# Mutating a nanobody against a Flavobacterium UPF0158 protein

A cysteine at the end of a helix, with acidic and aromatic side chains on either flank, marked the chosen site on a UPF0158 family protein from an unclassified Flavobacterium. The binder was a nanobody of 113 residues.

Target sequence: MKPLEKAKIKEIAEQFDCGFKCFWNLKNNELIFIPDEDNGFSDMEFWQDEIDELENNFDEFVEIEKPTSTDSFKMMEEFVASDIPNKAFKIELSLSLTLKKSFRNFKYLIDNSSIRDLWFAFKSEQLQKWVETEIELIIQQKN

Starting nanobody: QVQLQESGGGLVQPGGSLRLSCAASGTTYGIPMMGWYRQAPGKERELVASITFGGHTKYAESVEGRFTISRDNVKNTLYLQMNSLKPEDTAMYYCRDMYGDSWGQGTQVTVSS

Predicted structure:
Amino acid sequence: MKPLEKAKIKEIAEQFDCGFKCFWNLKNNELIFIPDEDNGFSDMEFWQDEIDELENNFDEFVEIEKPTSTDSFKMMEEFVASDIPNKAFKIELSLSLTLKKSFRNFKYLIDNSSIRDLWFAFKSEQLQKWVETEIELIIQQKN
Amino acid sequence: QVQLQESGGGLVQPGGSLRLSCAASGTTYGIPMMGWYRQAPGKERELVASITFGGHTKYAESVEGRFTISRDNVKNTLYLQMNSLKPEDTAMYYCRDMYGDSWGQGTQVTVSS
């Protein structure tokens, strides 16, 4: 079994960030991405070919699990705990995570800040590490 | 809430080209997935192209190779380049934030000789 290339790991991470599920064909390294219905998609028919391929070849595919809401929240906590420029803003971000609608509040604060790109880079790195870990676990289970 | 405004529709001859635009406002946080839909008279609205924040695209077979979806994440603007237009492409075209319920008002595309 050949390892997935770094470009594919980055692709999986980007798709997880956009609410897709990922299925990996262990025989040929093909990846299938399908939107997660829990993200409010109403147009699953657009991905029917992908769904059919997965169903017709279910024994060849394994799901690479995406982070849960809890895992995503931990990534936000880790970012806020990191060395963020502007100590006053760091405090504001930390407080937002303790309040109701924390995801919504965090997104609002980040989006209106000078550190938006820093957060996106941090999140991308964390998601890629997540994907690498999930792949390693799948490989170990097959051995 | 996201607000969406389409533009760029019009009357064009078969084989011609149009470029649709959709300006998004009301949020500056990246919209994870956007799409173009169309609705011809007497038909159901159909998704013709989607694009993720990271630039990954998917097309309906009826438009693949002729239409190109793109987005500018700095301007929060979605585009649809439509080439080799056919009479069956005549429809009201809508952009959508596919994570939410936000739709544009639509822009009419008419392809006739």
């Amino acid at each position: 079994m050949k390892p997935l290339e770094k470009a594919k790991i980055k692709e999986i991470a980007e798709q997880f960030d956009c609410g897709f599920k990922c299925f990996w064909n262990l025989k040929n390294n093909e990846l299938i991405f399908i939107p997660d219905e829990d993200n409010g998609f109403s147009d699953m028919e657009f991905w029917q070919d992908e769904i059919d391929e997965l169903e017709n070849n279910f024994d060849e595919f394994v799901e690479i699990e995406k982070p849960t809401s809890t895992d995503s929240f931990k990534m936000m906590e880790e970012f806020v705990a990191s060395d963020i420029p502007n100590k006053a803003f760091k405090i504001e971000l930390s407080l937002s995570l303790t309040l109701k609608k924390s995801f919504r509040n965090f997104k609002y604060l980040i989006d209106n800040s000078s550190i938006r790109d820093l957060w996106f880079a941090f999140k991308s790195e964390q998601l890629q590490k997540w994907v690498e870990t999930e792949i390693e676990l799948i490989i170990q289970q097959k051995n | 809430q996201v607000q969406l405004q389409e533009s760029g529709g019009g009357l064009v001859q078969p084989g011609g080209s149009l470029r649709l635009s959709c300006a998004a406002s009301g949020t500056t946080y990246g919209i994870p997935m956007m799409g173009w839909y169309r609705q011809a008279p007497g038909k159901e609205r159909e998704l013709v192209a989607s694009i993720t924040f990271g630039g990954h695209t998917k097309y309906a077979e009826s438009v693949e190779g002729r239409f190109t979806i793109s987005r500018d994440n700095v301007k929060n603007t979605l585009y649809l380049q439509m080439n080799s237009l056919k009479p069956e492409d005549t429809a009201m075209y809508y952009c959508r934030d596919m994570y939410g319920d936000s739709w544009g008002q639509g822009t009419q595309v008419t392809v006739s000789s």

All structures and effects on binding described here came from computational prediction, not from experiment. Residues are numbered sequentially along each chain, not by an antibody convention.

In the starting model, the nanobody's CDR1 loop reached target Asp111, all three CDR loops met target Cys18, and framework residues lay against target Asp43 and Phe46. Each variant was made from the best nanobody so far, called the parent, which was replaced only when a variant improved on it.

## 1. Y29D

Tyr29 in CDR1 lay against target Lys107, Asp111 and Phe120 and hydrogen-bonded to Lys123 and, through its backbone, to Asp111. Predicted binding strength for the Y29D variant seemed level with the parent's. The aspartate only grazed target Asp111, and the contacts did not explain why so much could be lost at no apparent cost.

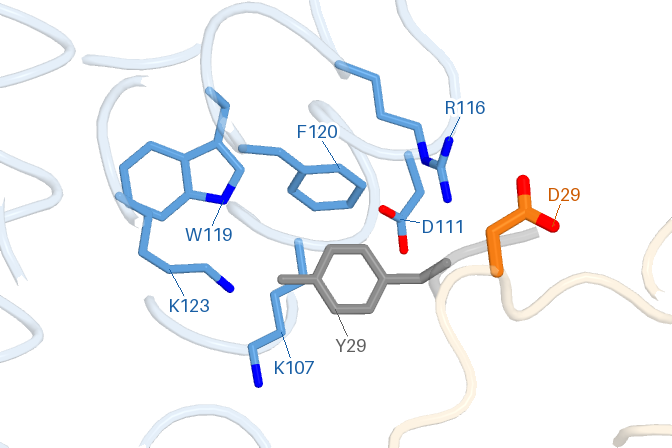
Y29D is shown near target Lys107, Asp111, Phe120 and Lys123, with the old side chain gray, the new one orange and target residues blue. Here and below, any dashes link polar atoms that lie close in one sampled model; the text counts only contacts that most of the models share.

## 2. M33Y

Met33 in CDR1 nestled among the target's Phe20, Phe41 and Trp47. With M33Y in place, the target was predicted to be engaged far worse than by the parent. No reliable binding pose emerged. A flexible methionine can mould itself to an aromatic cluster, whereas a broad, rigid ring probably could not fit.

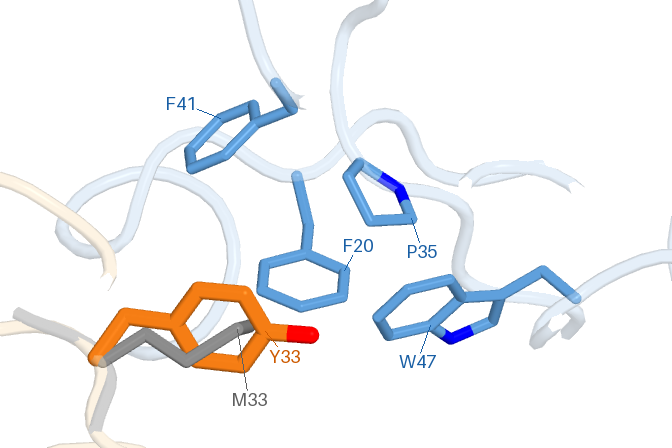
M33Y is shown with target Phe20, Phe41 and Trp47.

## 3. Y99N

Tyr99 in CDR3 hydrogen-bonded to the target backbone at Cys18 and Gly19 and touched Cys18 and Asn39. Y99N yielded a binder expected to grip about as firmly as the parent. The asparagine rested on target Phe41 instead, suggesting that the tyrosine's hydrogen bonds contributed little net benefit.

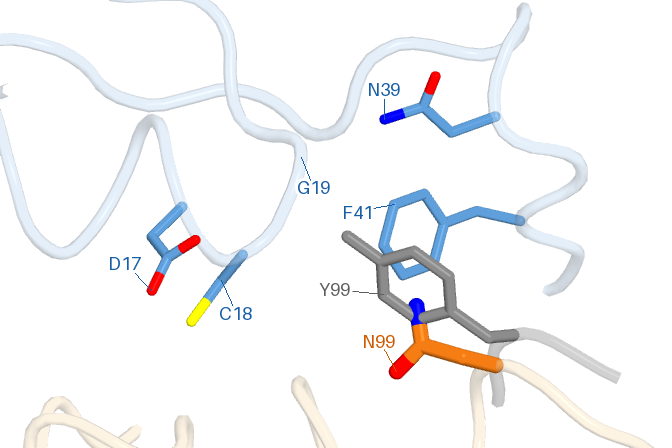
Y99N is shown with target Cys18, Gly19, Asn39 and Phe41.

## 4. P32K

Pro32 in CDR1 sat against target Cys18. Computed binding strength for the P32K variant was higher than for the parent, and it became the new parent.

The lysine kept the contact with target Cys18, although it came near the like charge of target Lys107. Elsewhere in the loop, binder Tyr29 gained a contact with target Trp119. Proline restricts the backbone, so its removal may have let CDR1 settle more closely against the target.

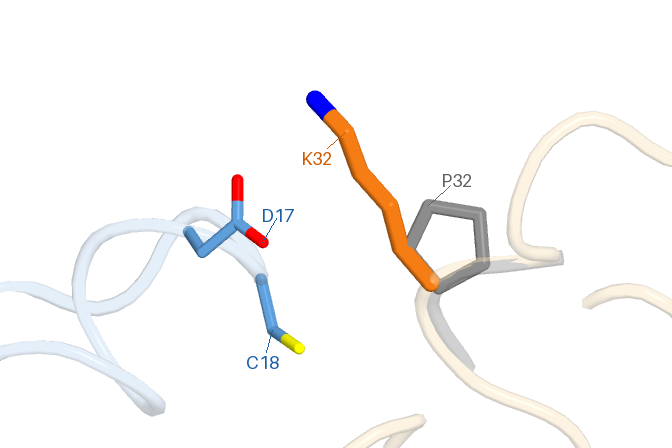
P32K is shown with target Asp17 and Cys18.

## 5. H56F

His56 in CDR2 touched target Glu11 and Gln15 and hydrogen-bonded to Glu14. With H56F in place, the target was engaged about as well as by the parent in the model. The phenylalanine lay across the same helical residues without the hydrogen bond, so added surface contact may have offset the lost polar one.

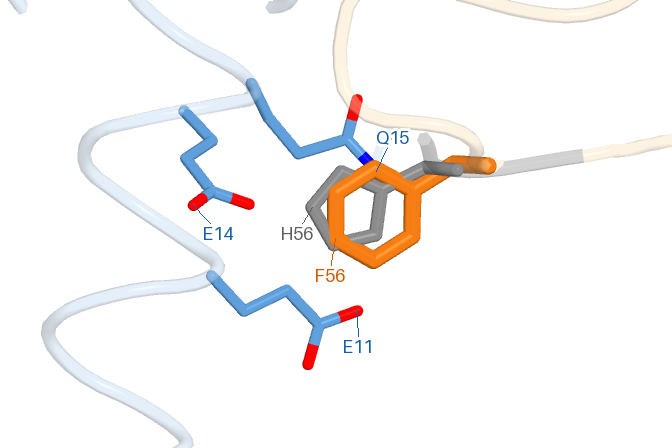
H56F is shown with target Glu11, Glu14 and Gln15.

## 6. F53Y

Phe53 in CDR2 leaned on target Phe120. F53Y yielded a binder predicted to hold the target about as firmly as the parent did. The tyrosine made only glancing contact with target Cys18 and Phe120, which suggested that close packing at this position mattered little.

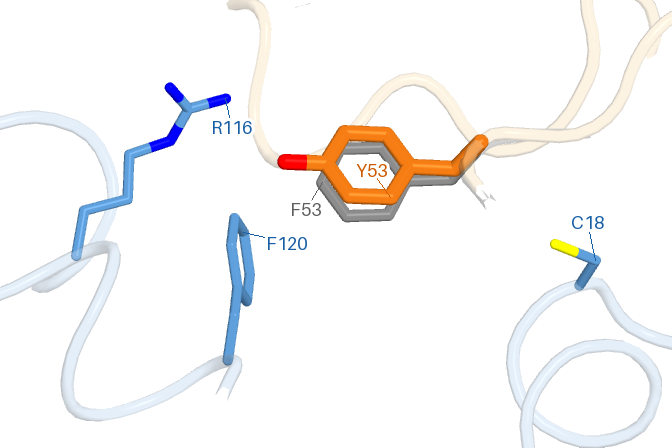
F53Y is shown with target Cys18, Arg116 and Phe120.

## 7. Y99R

In this parent, Tyr99 of CDR3 hydrogen-bonded to the backbone of target Cys18 and touched Cys18, Asn39 and Phe41. Predicted binding strength for the Y99R variant was lower than for the parent. Arginine kept the hydrogen bond and the contact with target Phe41 but lost the other packing. Since the small, neutral asparagine had been tolerated earlier, the cost perhaps lay in accommodating a long, charged side chain.

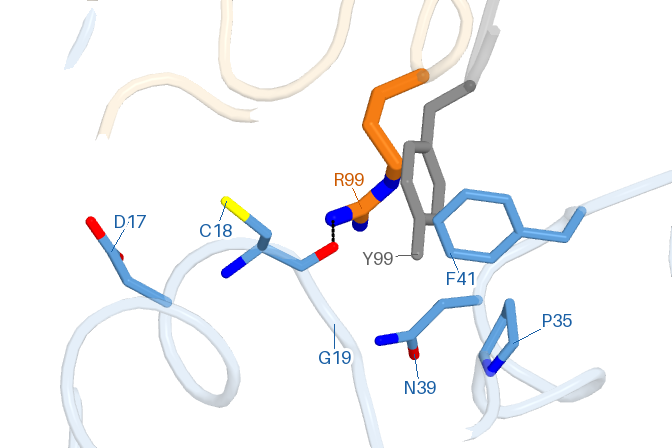
Y99R is shown with target Cys18, Asn39 and Phe41.

## 8. Y59F

Tyr59 in CDR2 only brushed target Phe46. With Y59F in place, the target was expected to be engaged about as well as by the parent. The phenylalanine remained just as peripheral, so the missing hydroxyl probably had no role at the interface.

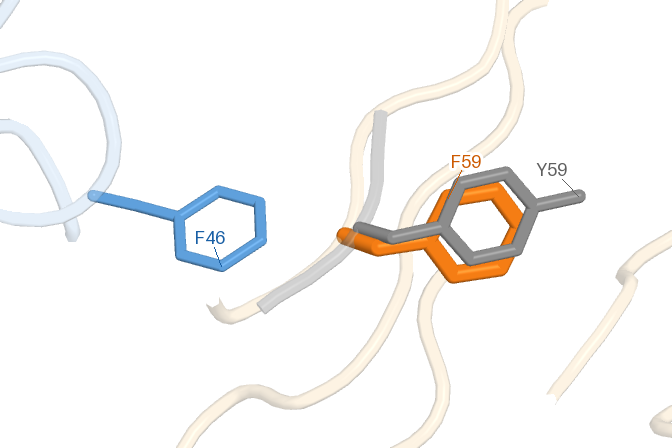
Y59F is shown with target Phe46.

## 9. K58R

Lys58 in CDR2 lay along target Phe46 and Trp47 and formed a salt bridge with Glu50. K58R yielded a binder predicted to grip far less firmly than the parent. The complex could not be modelled with confidence. The charge was conserved, so shape was the likelier problem: arginine's wide, flat tip may not have reached the glutamate while its chain fitted against the rings.

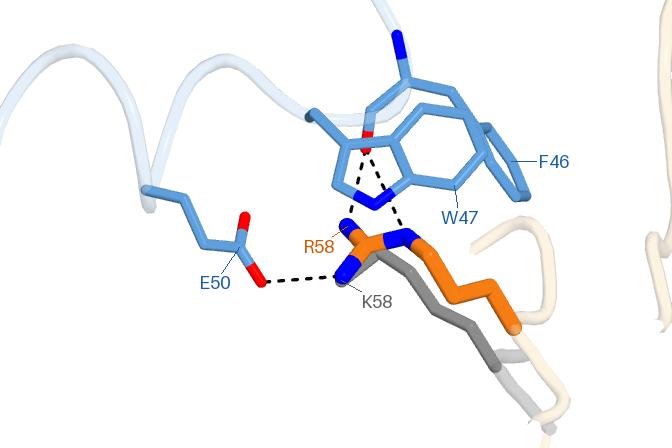
K58R is shown with target Phe46, Trp47 and Glu50.

## 10. S50R

Ser50 in CDR2 was scarcely in contact with target Phe46 and Trp47. Computed binding strength for the S50R variant fell far below the parent's. The nanobody had no dependable placement on the target. A plausible cause was the crowding of a bulky, charged group against an aromatic surface, where it would have had to shed water.

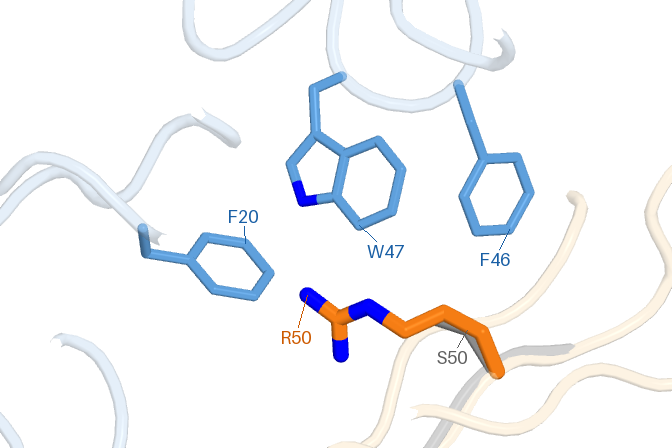
S50R, overlaid on the parent's pose, is shown with target Phe20, Phe46 and Trp47.

## 11. Y29F

Tyr29 of CDR1 now touched target Lys107, Ile110, Asp111, Trp119 and Phe120, hydrogen-bonding to Trp119 and, through its backbone, to Asp111. With Y29F in place, the target was predicted to be engaged worse than by the parent.

The phenylalanine merely skimmed target Arg116 and Phe120, and binder Thr28 lost its backbone hydrogen bonds to target Asp111 and Arg116. Binder Lys32 gained a salt bridge to target Asp17 but approached target Lys123. The hydroxyl may have helped to position the loop. However, Y29D had been neutral before P32K, so any such dependence probably belonged to the loop as arranged after that mutation.

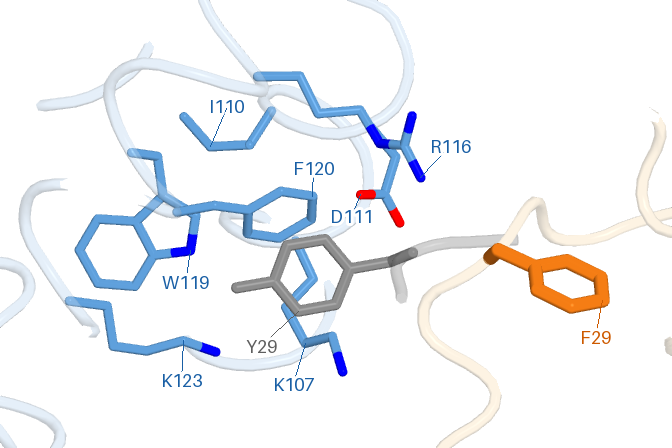
Y29F is shown with target Asp111, Arg116, Trp119 and Phe120.

## 12. T52N

Thr52 in CDR2 rested on target Cys18 and Phe20. T52N yielded a binder expected to grip less firmly than the parent. Asparagine still touched target Cys18 and hydrogen-bonded to Gln15, but left Phe20, and binder Thr28, Tyr29 and His56 also gave up contacts. The new polar bond apparently did not repay the loss of threonine's compact nonpolar packing.

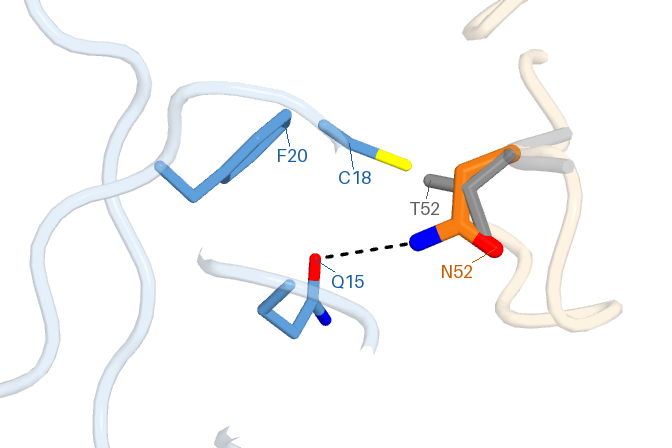
T52N is shown with target Gln15, Cys18 and Phe20.

## 13. G54Y

Gly54 in CDR2, having no side chain, hardly reached target Glu14. Predicted binding strength for the G54Y variant was higher than for the parent, and the mutation was carried forward with P32K.

The tyrosine covered target Glu14, Asp17 and Cys18 and hydrogen-bonded to Asp17, while binder His56 shifted its packing from target Glu11 to Glu14. The ring probably filled vacant space along the helix, with a hydroxyl suited to its acidic surroundings.

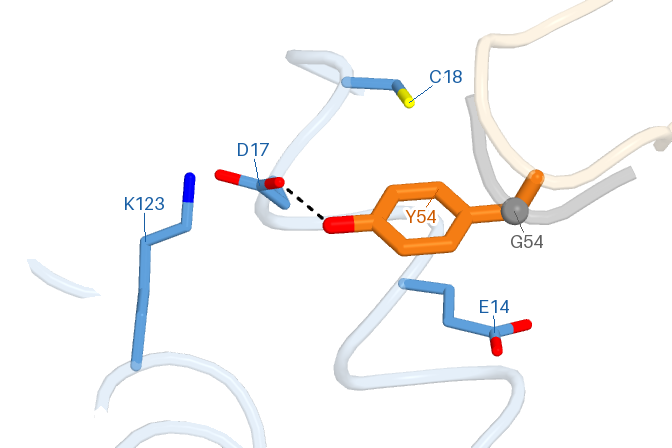
G54Y is shown with target Glu14, Asp17 and Cys18.

## 14. Y54L

Tyr54 in CDR2 spanned target Glu14, Asp17 and Cys18 and hydrogen-bonded to the aspartate. With Y54L in place, modelled engagement of the target was far worse than for the parent. Leucine still touched target Glu14 and Cys18, but neither it nor binder Lys32 packed against Asp17, and binder Thr28 and Tyr29 lost hydrogen bonds to target Asp111. Hydrophobic bulk alone seemed a poor match for this acidic patch.

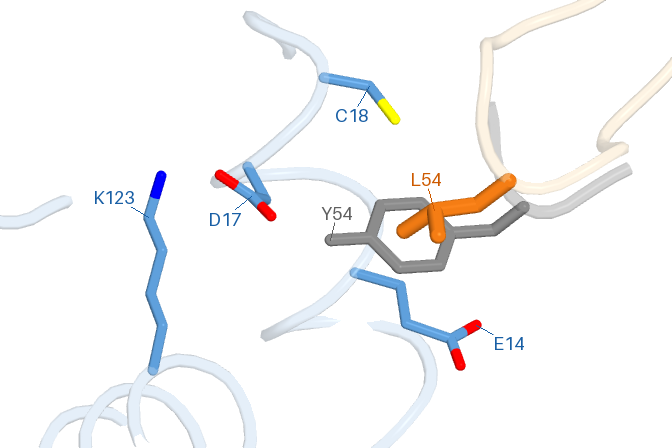
Y54L is shown with target Glu14, Asp17 and Cys18.

## 15. G30Q

Gly30 in CDR1 had only marginal contact with target Arg116. G30Q yielded a binder predicted to grip about as firmly as the parent. The glutamine reached target Phe120, but binder Thr28 lost a hydrogen bond to target Asp111, and the changes may have cancelled.

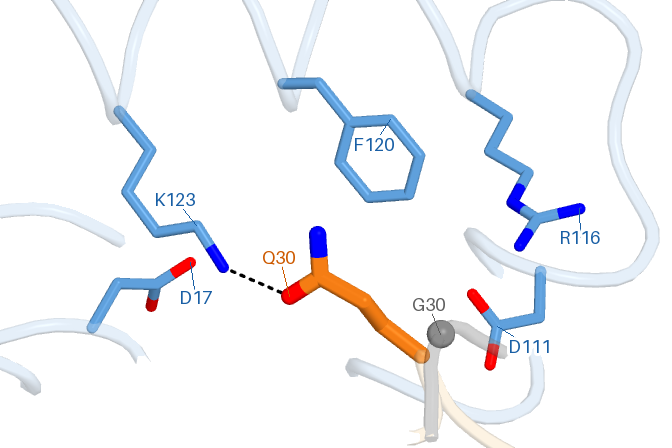
G30Q is shown with target Asp111, Arg116 and Phe120.

## 16. K32L

Lys32 in CDR1 touched target Asp17 and Cys18, hydrogen-bonded to the Asp17 backbone and remained near target Lys107. Computed binding strength for the K32L variant seemed level with the parent's. Leucine touched only target Cys18, shedding both the hydrogen bond and the charge repulsion. This fitted the idea that the earlier gain owed more to removing proline than to adding a charge.

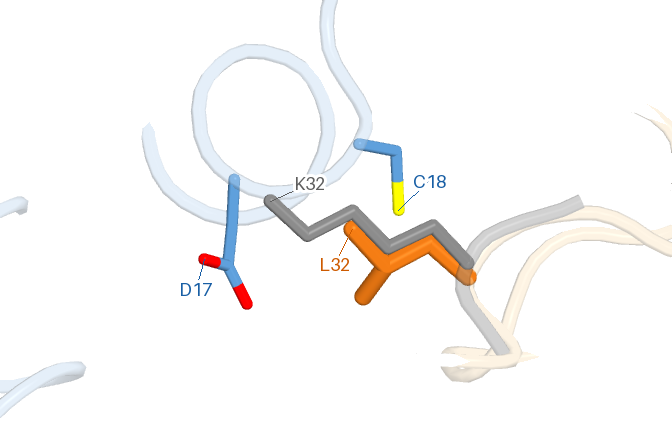
K32L is shown with target Asp17 and Cys18.

## 17. S50M

Ser50 of CDR2 still lay at the fringe of target Phe46 and Trp47. With S50M in place, the target was predicted to be engaged about as well as by the parent. Methionine packed against both rings and binder Thr27 gained a hydrogen bond to target Asp111, but binder Met98 lost its packing with target Trp47, as did binder Lys32 with target Asp17. Unlike arginine, a pliable nonpolar chain apparently fitted, though it seemed only to trade contacts.

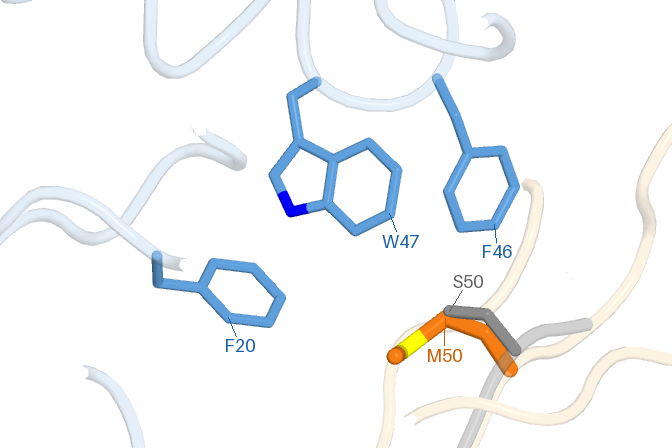
S50M is shown with target Phe20, Phe46 and Trp47.

## The final design and what the target wants

The best design was P32K+G54Y, which had a confidently modelled interface and was predicted to bind far better than the starting nanobody.

Final sequence: QVQLQESGGGLVQPGGSLRLSCAASGTTYGIKMMGWYRQAPGKERELVASITFYGHTKYAESVEGRFTISRDNVKNTLYLQMNSLKPEDTAMYYCRDMYGDSWGQGTQVTVSS

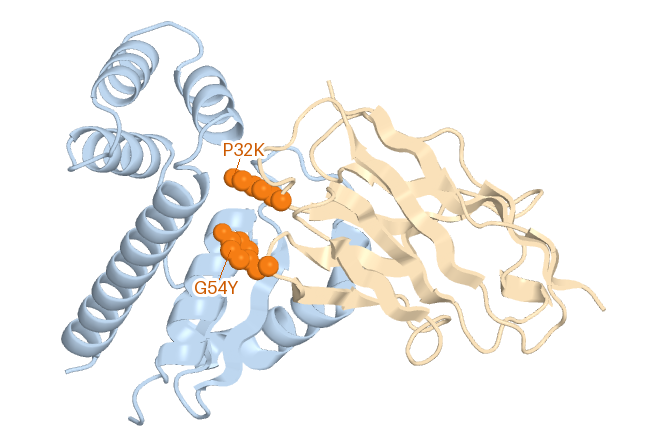
The final complex is shown with the target pale blue, the binder pale orange and the side chains changed by P32K+G54Y as orange spheres.

Around target Cys18, the predictions favored a tyrosine at binder position 54 to cover the acidic helix and bond to target Asp17, a compact threonine at 52, and lysine or leucine in place of proline at 32. Against the target's Phe20, Phe41, Phe46 and Trp47, they favored slender, flexible binder side chains: Met33, and Lys58 with its salt bridge to target Glu50. Once binder Pro32 was gone, they preferred tyrosine to phenylalanine at 29, beside target Asp111 and Trp119. Binder Tyr37 and Arg96 held target Asp43 in both the starting and final models but were never varied.

Binder positions 30, 53, 56 and 59 tolerated the mutations tried, without predicted gain. The predictions disfavored arginine at 50, 58 and 99, tyrosine at 33, asparagine at 52 and leucine at 54. Although the site was rich in acidic residues, the models appeared to reward close fit and well-placed polar groups more than added positive charge.